# Mutating a minibinder against a DUF4276 family protein

Our target was a DUF4276 family protein from Pseudomonadota, or possibly one domain of it: MIRLGISVEGATEREFVTRVLAPVLAQNQVFASPIDMRGRVSLERIDKELSKLMAMFDHVTTFYDFYGFHKRPPGDVYALEDAINGLVPEDKRHRFTPYVQQYEFEALVLAVPGHA

The minibinder started as: NAFKEFIDENQEKMVKFLSKNLNSDDKEELEEFMEELLEDFEEFLEENPDLSPEVKEKLKKSFDELLEIFEGAVDLLKRILKKIQ

Modelled complex:
């Protein structure tokens, strides 16, 4: 039984964690709680909050948007995840999963069919 | 309301898909599932022709955001479970 904190950027992600991710994770004995950062994150904001999150949960993961990341350092999504991981002391990284989302699927908003 | 019922059904499908595909690397299966969800949304709009263009656009934006988040969820779940196990 694992208590998991999922750091998210806003209410939409918080609701998705509650309604979709948490039920799936519970099937695997992982009990997830979304932690809303209330807006776009930066390495500075993550650094300020991360030790507190790590103290509250058995495991912590992030769920942030690559393109919306504030003051994003140069590099690809993996470089950003490595930078976030580096904010965690090396002896605690086994309890941390940095994840940054990069969308690959074409959005419905841009491809509206002409049905009527 | 009808959109709430549609979203509830959509989220149930998402839970089932994620539960079955945690160990799969098949991007085509994910893309096919997301296309199916898009087709379901298009059918929802056709079944509700009285919705104004402004309401339809708001719903499309909402649904697109949900699909974008869902796409990332597959990778996230796999990474979490691999690390914890």
């Amino acid at each position: 039984m694992i208590r998991l904190g999922i750091s998210v950027e806003g209410a939409t992600e918080r609701e998705f964690v509650t309604r979709v991710l948490a039920p799936v994770l519970a099937q695997n004995q992982v009990f997830a709680s979304p932690i809303d950062m209330r807006g776009r994150v930066s390495l500075e904001r993550i650094d300020k909050e991360l030790s507190k999150l790590m103290a509250m949960f058995d495991h912590v993961t992030t769920f942030y948007d690559f393109y919306g990341f504030h003051k994003r350092p140069p590099g690809d999504v993996y470089a950003l995840e490595d930078a976030i991981n580096g904010l965690v002391p090396e002896d605690k990284r086994h309890r941390f999963t940095p994840y940054v989302q990069q969308y690959e699927f074409e959005a419905l908003v841009l491809a509206v069919p002409g049905h009527a | 309301n009808a959109f709430k019922e549609f979203i509830d059904e959509n989220q149930e499908k998402m839970v089932k898909f994620l539960s079955k595909n945690l160990n799969s690397d098949d991007k085509e299966e994910l893309e096919e599932f997301m296309e199916e969800l898009l087709e379901d949304f298009e059918e929802f709009l056709e079944e509700n022709p009285d919705l104004s263009p402004e309401v339809k656009e708001k719903l499309k934006k909402s649904f697109d955001e949900l699909l974008e988040i869902f796409e990332g969820a597959v990778d996230l779940l796999k990474r979490i479970l691999k690390k914890i196990q």

Every structure and binding verdict here came from prediction, not measurement.

## Glutamate 46 to leucine, isoleucine 69 to alanine, arginine 79 to glutamate

Judged against the starting design, our first baseline, these mutations made no real change to predicted binding. In the binder's third helix, Ala69 kept the target's Phe16 and Phe63 but no longer reached Thr12 or Glu13. Binder position 79 gave up its salt bridge to target Glu81 and its hydrogen bond to the Pro98 backbone, resting on Thr97 instead. Position 46 lay outside the interface. The contacts did not explain why these losses cost so little, and the baseline stayed.

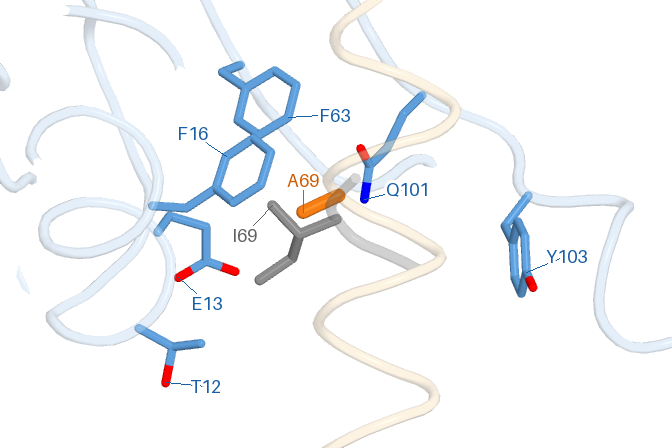
Isoleucine 69 to alanine near target Phe16 and Phe63, with the old side chain in gray, the new in orange and target residues in blue. In every panel, a dashed line is a polar contact in that particular model; the text follows the consensus of the predictions, so the two can differ.

## Alanine 73 to leucine

Checked in silico, alanine 73 to leucine looked like a downgrade. The binder's small alanine had sat against target Phe16, and leucine reached Phe63 and Leu108 as well. But the binder shifted, and its first helix lost the salt bridge from Asp8 to target Arg19. The likely reading was that this spot had little room, so extra bulk displaced the binder.

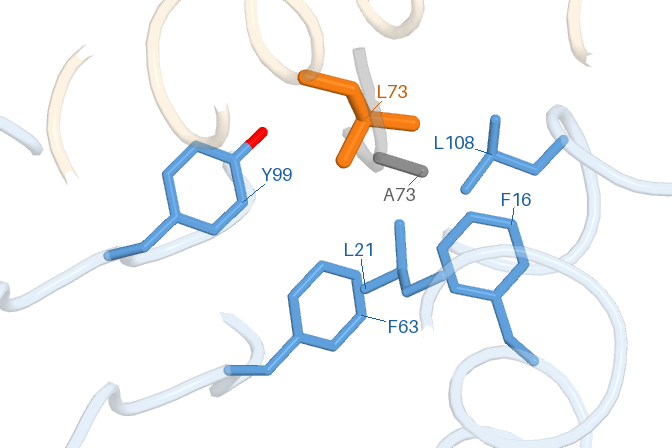
Alanine 73 to leucine among target Phe16, Phe63 and Leu108.

## Leucine 22 to aspartate, leucine 76 to proline, leucine 77 to valine

This candidate was predicted to bind far less tightly than the baseline. The binder's loop residue 22 let go of target Val24, and its Pro76 lost target Thr61. Binder Val77 only grazed the target's Leu21, Val24 and Leu25, where leucine had nestled. Proline lacks the amide hydrogen a helix needs, so a strained backbone and thinner hydrophobic packing could both have contributed.

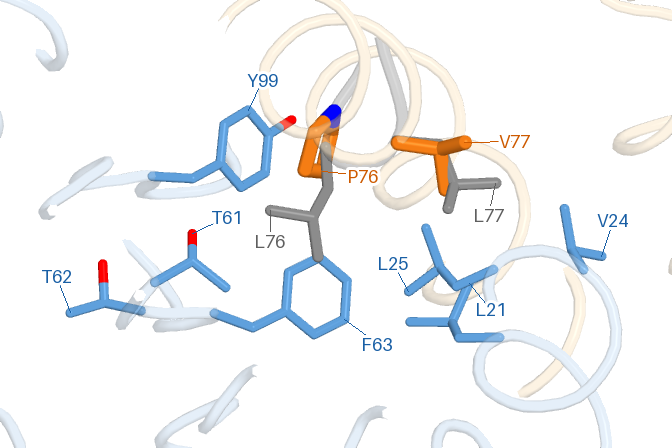
Leucine 76 to proline and leucine 77 to valine, with target Leu21, Val24, Leu25, Thr61 and Phe63.

## Serine 19 to leucine, glutamate 71 to tryptophan, leucine 81 to threonine

Our model suggested that these mutations hindered recognition of the target. Binder Leu19 traded a hydrogen bond to target Gln27 for packing against Val24 and Gln27. Binder Trp71 stayed on target Tyr103 but lacked glutamate's hydrogen bonds to the backbone of Glu104 and Phe105. The binder's shorter, more polar Thr81 lost target Leu25 and Asn28. With something sacrificed at each site, no single mutation could take the blame.

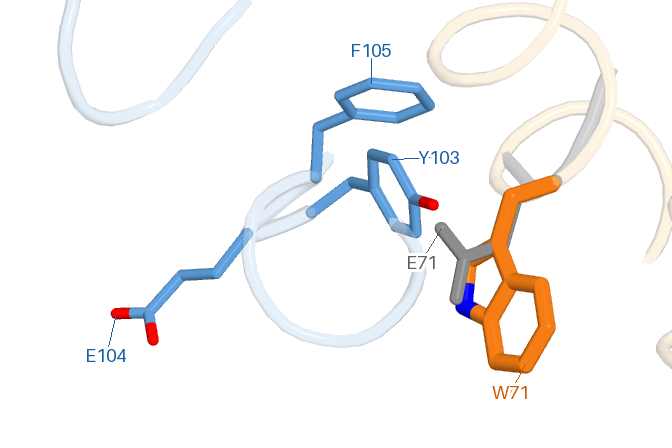
Glutamate 71 to tryptophan beside target Tyr103, Glu104 and Phe105.

## Glutamate 71 to lysine

Against the baseline, glutamate 71 to lysine left predicted binding about the same. Lysine made no lasting target contact, so the backbone hydrogen bonds vanished, but so did a negative charge close to target Glu104. Those effects may have cancelled. This also hinted that losing those bonds was not enough to explain the previous candidate.

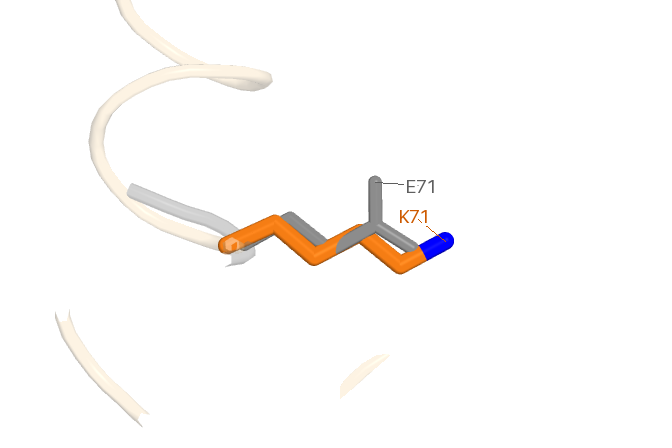
Glutamate 71 to lysine, with the old binder overlaid on the new pose and no target residue near enough to draw.

## Lysine 27 to arginine, leucine 67 to glycine, arginine 79 to proline

In silico, this candidate looked like a large downgrade. Binder position 27 lost its salt bridge to target Glu104, position 79 lost all its steady target contacts, and position 67 still only brushed target Phe105. The first candidate had shed the salt bridges at 27 and 79 without evident cost, so suspicion fell on putting flexible glycine and helix-breaking proline into the third helix.

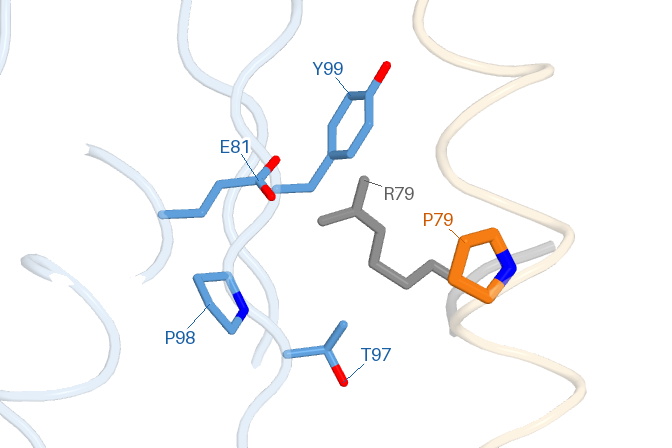
Arginine 79 to proline near target Glu81, Thr97, Pro98 and Tyr99.

## Aspartate 64 to asparagine

With aspartate 64 changed to asparagine, the modelled complex held about as tightly as the baseline. The binder's aspartate had touched target Ala107, Leu108 and Val109 and hydrogen-bonded to the Leu108 backbone. The neutral amide kept only Ala107, suggesting that neither the charge nor that bond mattered much.

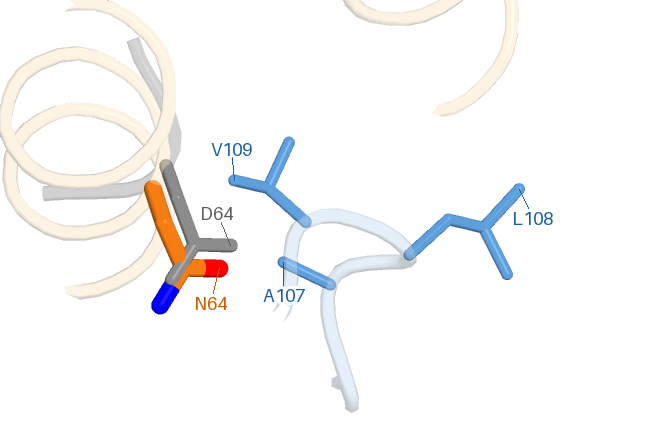
Aspartate 64 to asparagine beside target Ala107, Leu108 and Val109.

## Lysine 27 to leucine, glutamate 57 to valine, histidine in place of glutamate 68

The model suggested that this combination did not appreciably affect recognition. Binder His68 kept glutamate's contact with target Tyr103 and added hydrogen bonds to the backbone of Gln102 and Tyr103. Meanwhile, binder Leu27 could not form the salt bridge to target Glu104, and binder Val57 lost a faint touch on target Val109. The new bonds brought no net gain in this company.

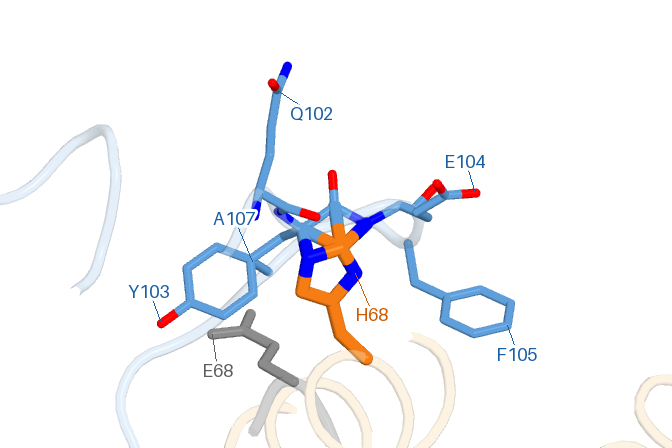
Glutamate 68 to histidine near target Gln102, Tyr103 and Glu104.

## Glutamate 57 to isoleucine

Judged against the baseline, still the starting design, glutamate 57 to isoleucine conferred essentially no change in computed binding. The binder's glutamate had only skimmed target Val109, and isoleucine found no steady partner. A hydrophobic side chain apparently had little to bury against at this edge.

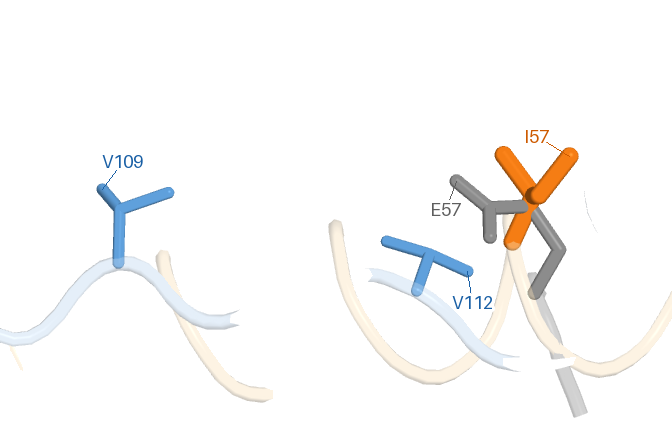
Glutamate 57 to isoleucine, with target Val109 and Val112.

## Isoleucine 69 to leucine

Checked computationally, isoleucine 69 to leucine looked like an upgrade. Both side chains lay against the target's Thr12, Glu13, Phe16 and Phe63, so the contacts alone did not explain the gain. Leucine branches farther from the backbone and generally suits a helix better, and it may also have fitted the aromatic rings more comfortably. This candidate became the baseline, carrying Leu69 forward.

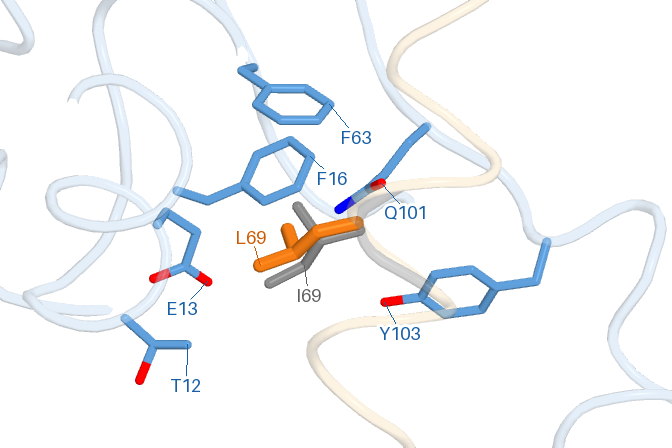
Isoleucine 69 to leucine among target Thr12, Glu13, Phe16 and Phe63.

## Lysine 27 to methionine

The lysine 27 to methionine variant was expected to bind about as tightly as the new baseline. By now this lysine, in the binder's second helix, hardly reached target Glu104, and methionine made no stable contact. The positive charge seemed dispensable, but the mutation was not kept.

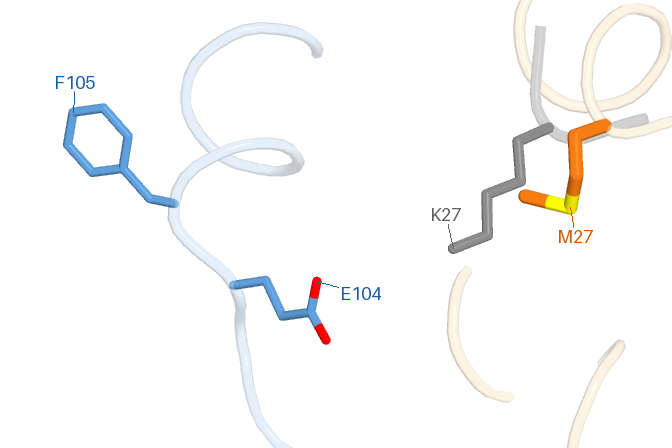
Lysine 27 to methionine, with target Glu104 and Phe105.

## Valine 15 to threonine, alanine 73 to phenylalanine, leucine 77 to proline

Our model suggested that these mutations severely hindered recognition. In the binder's first helix, Thr15 exchanged hydrophobic contact with target Val20 and Val24 for hydrogen bonds to the Arg19 and Val20 backbone. Binder Phe73 reached beyond target Phe16 to Leu21, Phe63 and Tyr99, while binder Pro77 kept only target Leu21. The pose moved, as it had with leucine at 73. Crowding there was plausible, but could not be separated from the proline or the added polarity.

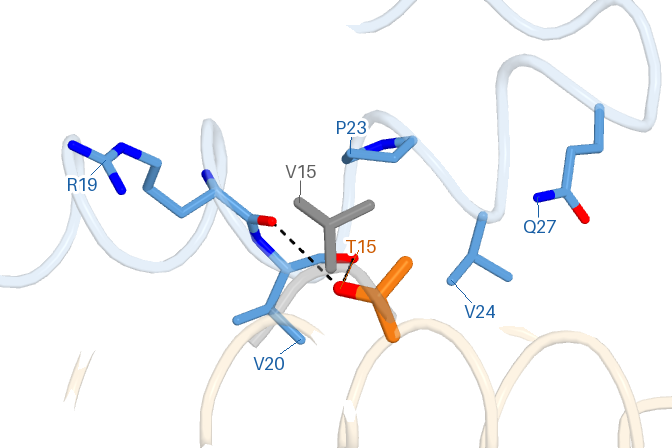
Valine 15 to threonine beside target Arg19, Val20, Pro23 and Val24.

## Lysine 27 to asparagine, aspartate 64 to glutamate, leucine 76 to glutamine

Relative to the baseline, this candidate showed diminished predicted binding. Binder Asn27 had no steady partner, and binder Glu64 stayed on target Val109. Binder Gln76 remained against target Phe63 and Tyr99 and added hydrogen bonds to Thr61 and the Thr62 backbone. Since positions 27 and 64 had tolerated other single mutations, glutamine was the likeliest cause. Burying an amide strips away its water, a cost that new hydrogen bonds may not repay.

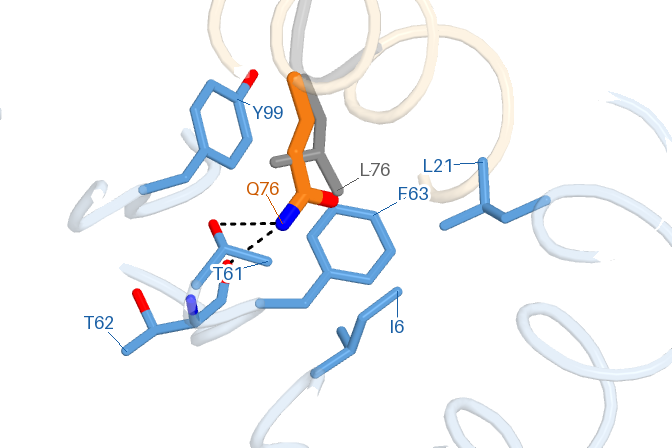
Leucine 76 to glutamine among target Thr61, Thr62, Phe63 and Tyr99.

## Lysine 61 to alanine

In silico, lysine 61 to alanine looked like a wash. In this baseline the lysine, early in the binder's third helix, had no persistent contact with the target, and neither did alanine. There was presumably little to lose.

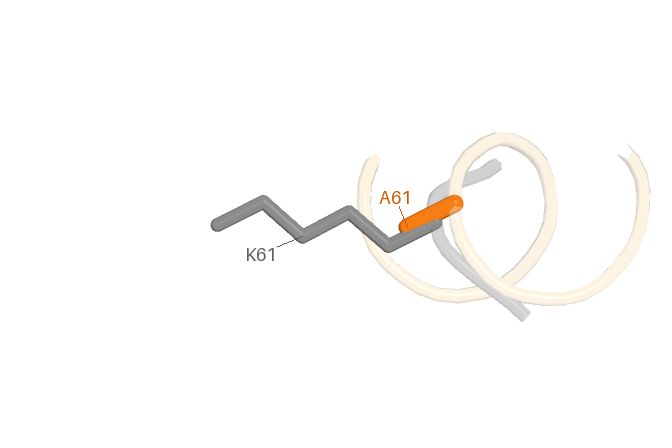
Lysine 61 to alanine, with no target residue close enough to show.

## Aspartate 64 to leucine

The complex carrying aspartate 64 to leucine was computed to be about as tight as the baseline. The binder's side chain moved from target Val109 to Leu108. A hydrophobic residue might seem a better match for those neighbors, yet like asparagine earlier it made little difference, suggesting a permissive position.

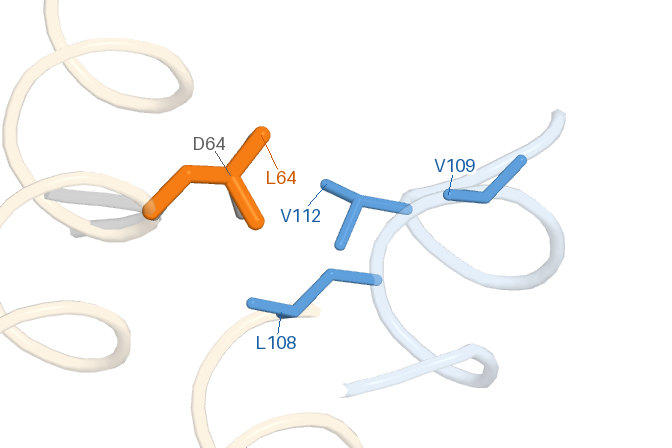
Aspartate 64 to leucine near target Leu108, Val109 and Val112.

## Leucine 18 to isoleucine

The model suggested that leucine 18 to isoleucine left recognition much as it was. Either isomer, in the binder's first helix, rested on target Val24. Small rearrangements elsewhere, including a hydrogen bond from binder Glu65 to target Thr12, brought no clear benefit. Branching appeared to matter less here than at position 69.

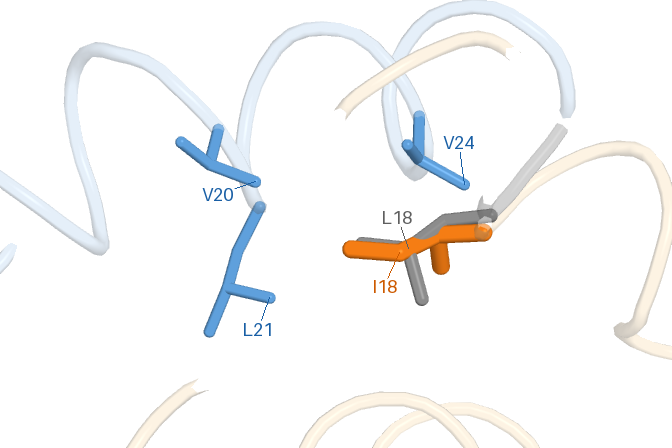
Leucine 18 to isoleucine beside target Val20, Leu21 and Val24.

## Glutamine 11 to methionine, glutamate 71 to phenylalanine, aspartate 75 to serine

Judged against the baseline, these mutations conferred no appreciable change in predicted binding. Binder Met11 kept target Arg19 and Val20 and extended to Glu15, while binder Ser75 stayed on target Tyr99. Binder Phe71 lost the backbone hydrogen bonds to target Glu104 and Phe105 and leaned on Tyr103. As with lysine at 71, those bonds seemed expendable.

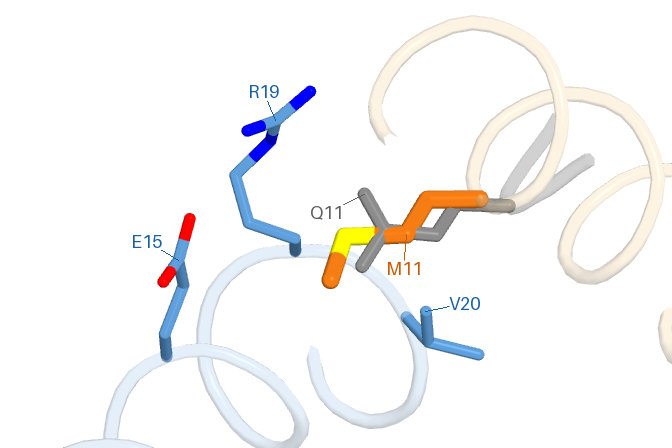
Glutamine 11 to methionine near target Glu15, Arg19 and Val20.

## Alanine 73 to glycine, isoleucine 80 to valine, isoleucine 84 to valine

Checked in silico, this candidate looked like an upgrade. Each mutation trimmed one carbon from the binder's third helix. Where alanine had pressed on target Phe16, glycine only lightly met Phe16, Leu21 and Phe63. Binder Val80 retained Leu4 and Thr61 on the target's strands, and binder Val84 kept target His59 but lost Ile2 and Val30.

The contacts offered no obvious reason for a gain. A slimmer helix face may have seated more easily, which would fit the poorer predictions with bulky residues at 73, but none of these mutations was tested alone. All three were kept.

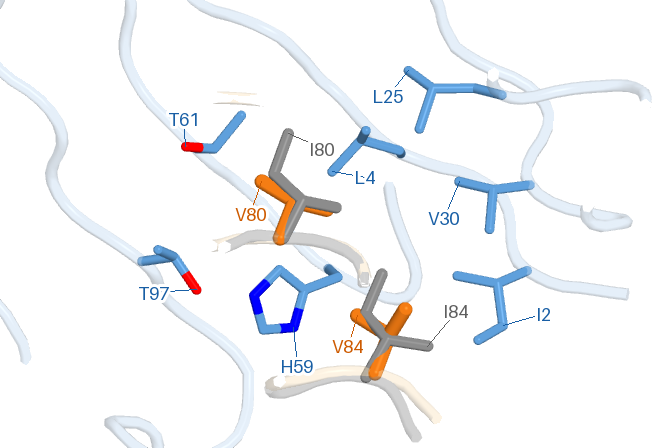
Isoleucine 80 to valine and isoleucine 84 to valine, with target Ile2, Leu4, Val30, His59 and Thr61.

## The resulting design and what the predictions favored

The best design combined isoleucine 69 to leucine, alanine 73 to glycine, isoleucine 80 to valine and isoleucine 84 to valine. It was predicted to bind far better than the start, with a confidently modelled interface.

Its sequence was: NAFKEFIDENQEKMVKFLSKNLNSDDKEELEEFMEELLEDFEEFLEENPDLSPEVKEKLKKSFDELLELFEGGVDLLKRVLKKVQ

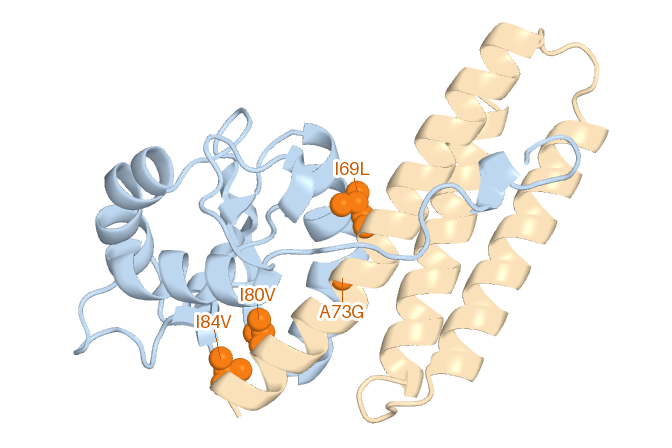
The whole final complex, with the target in pale blue, the binder in pale orange and side chains that differ from the start as orange spheres.

So what did this target want? The predictions favored an unbroken third helix with a hydrophobic face: leucine at 69 against target Phe16 and Phe63, leucine at 76 against target Thr61, Phe63 and Tyr99, and leucines at 77 and 81 along the target helix bearing Leu25. They favored a very small residue at 73, and valines at 80 and 84, at least alongside that glycine. The binder's first helix covered target Val20 and Val24 with its hydrophobic residues 14, 15 and 18.

Around this core, the final model kept salt bridges from binder Asp8 to target Arg19 and from binder Arg79 to target Glu81, though one candidate lost the latter at no net cost. Binder positions 27, 57, 61, 64 and 71 each accepted single mutations with little predicted effect. The things to avoid were bulk at 73 and, judging only from combined mutations, proline in the third helix and polar replacements for hydrophobic interface residues, even when they added hydrogen bonds.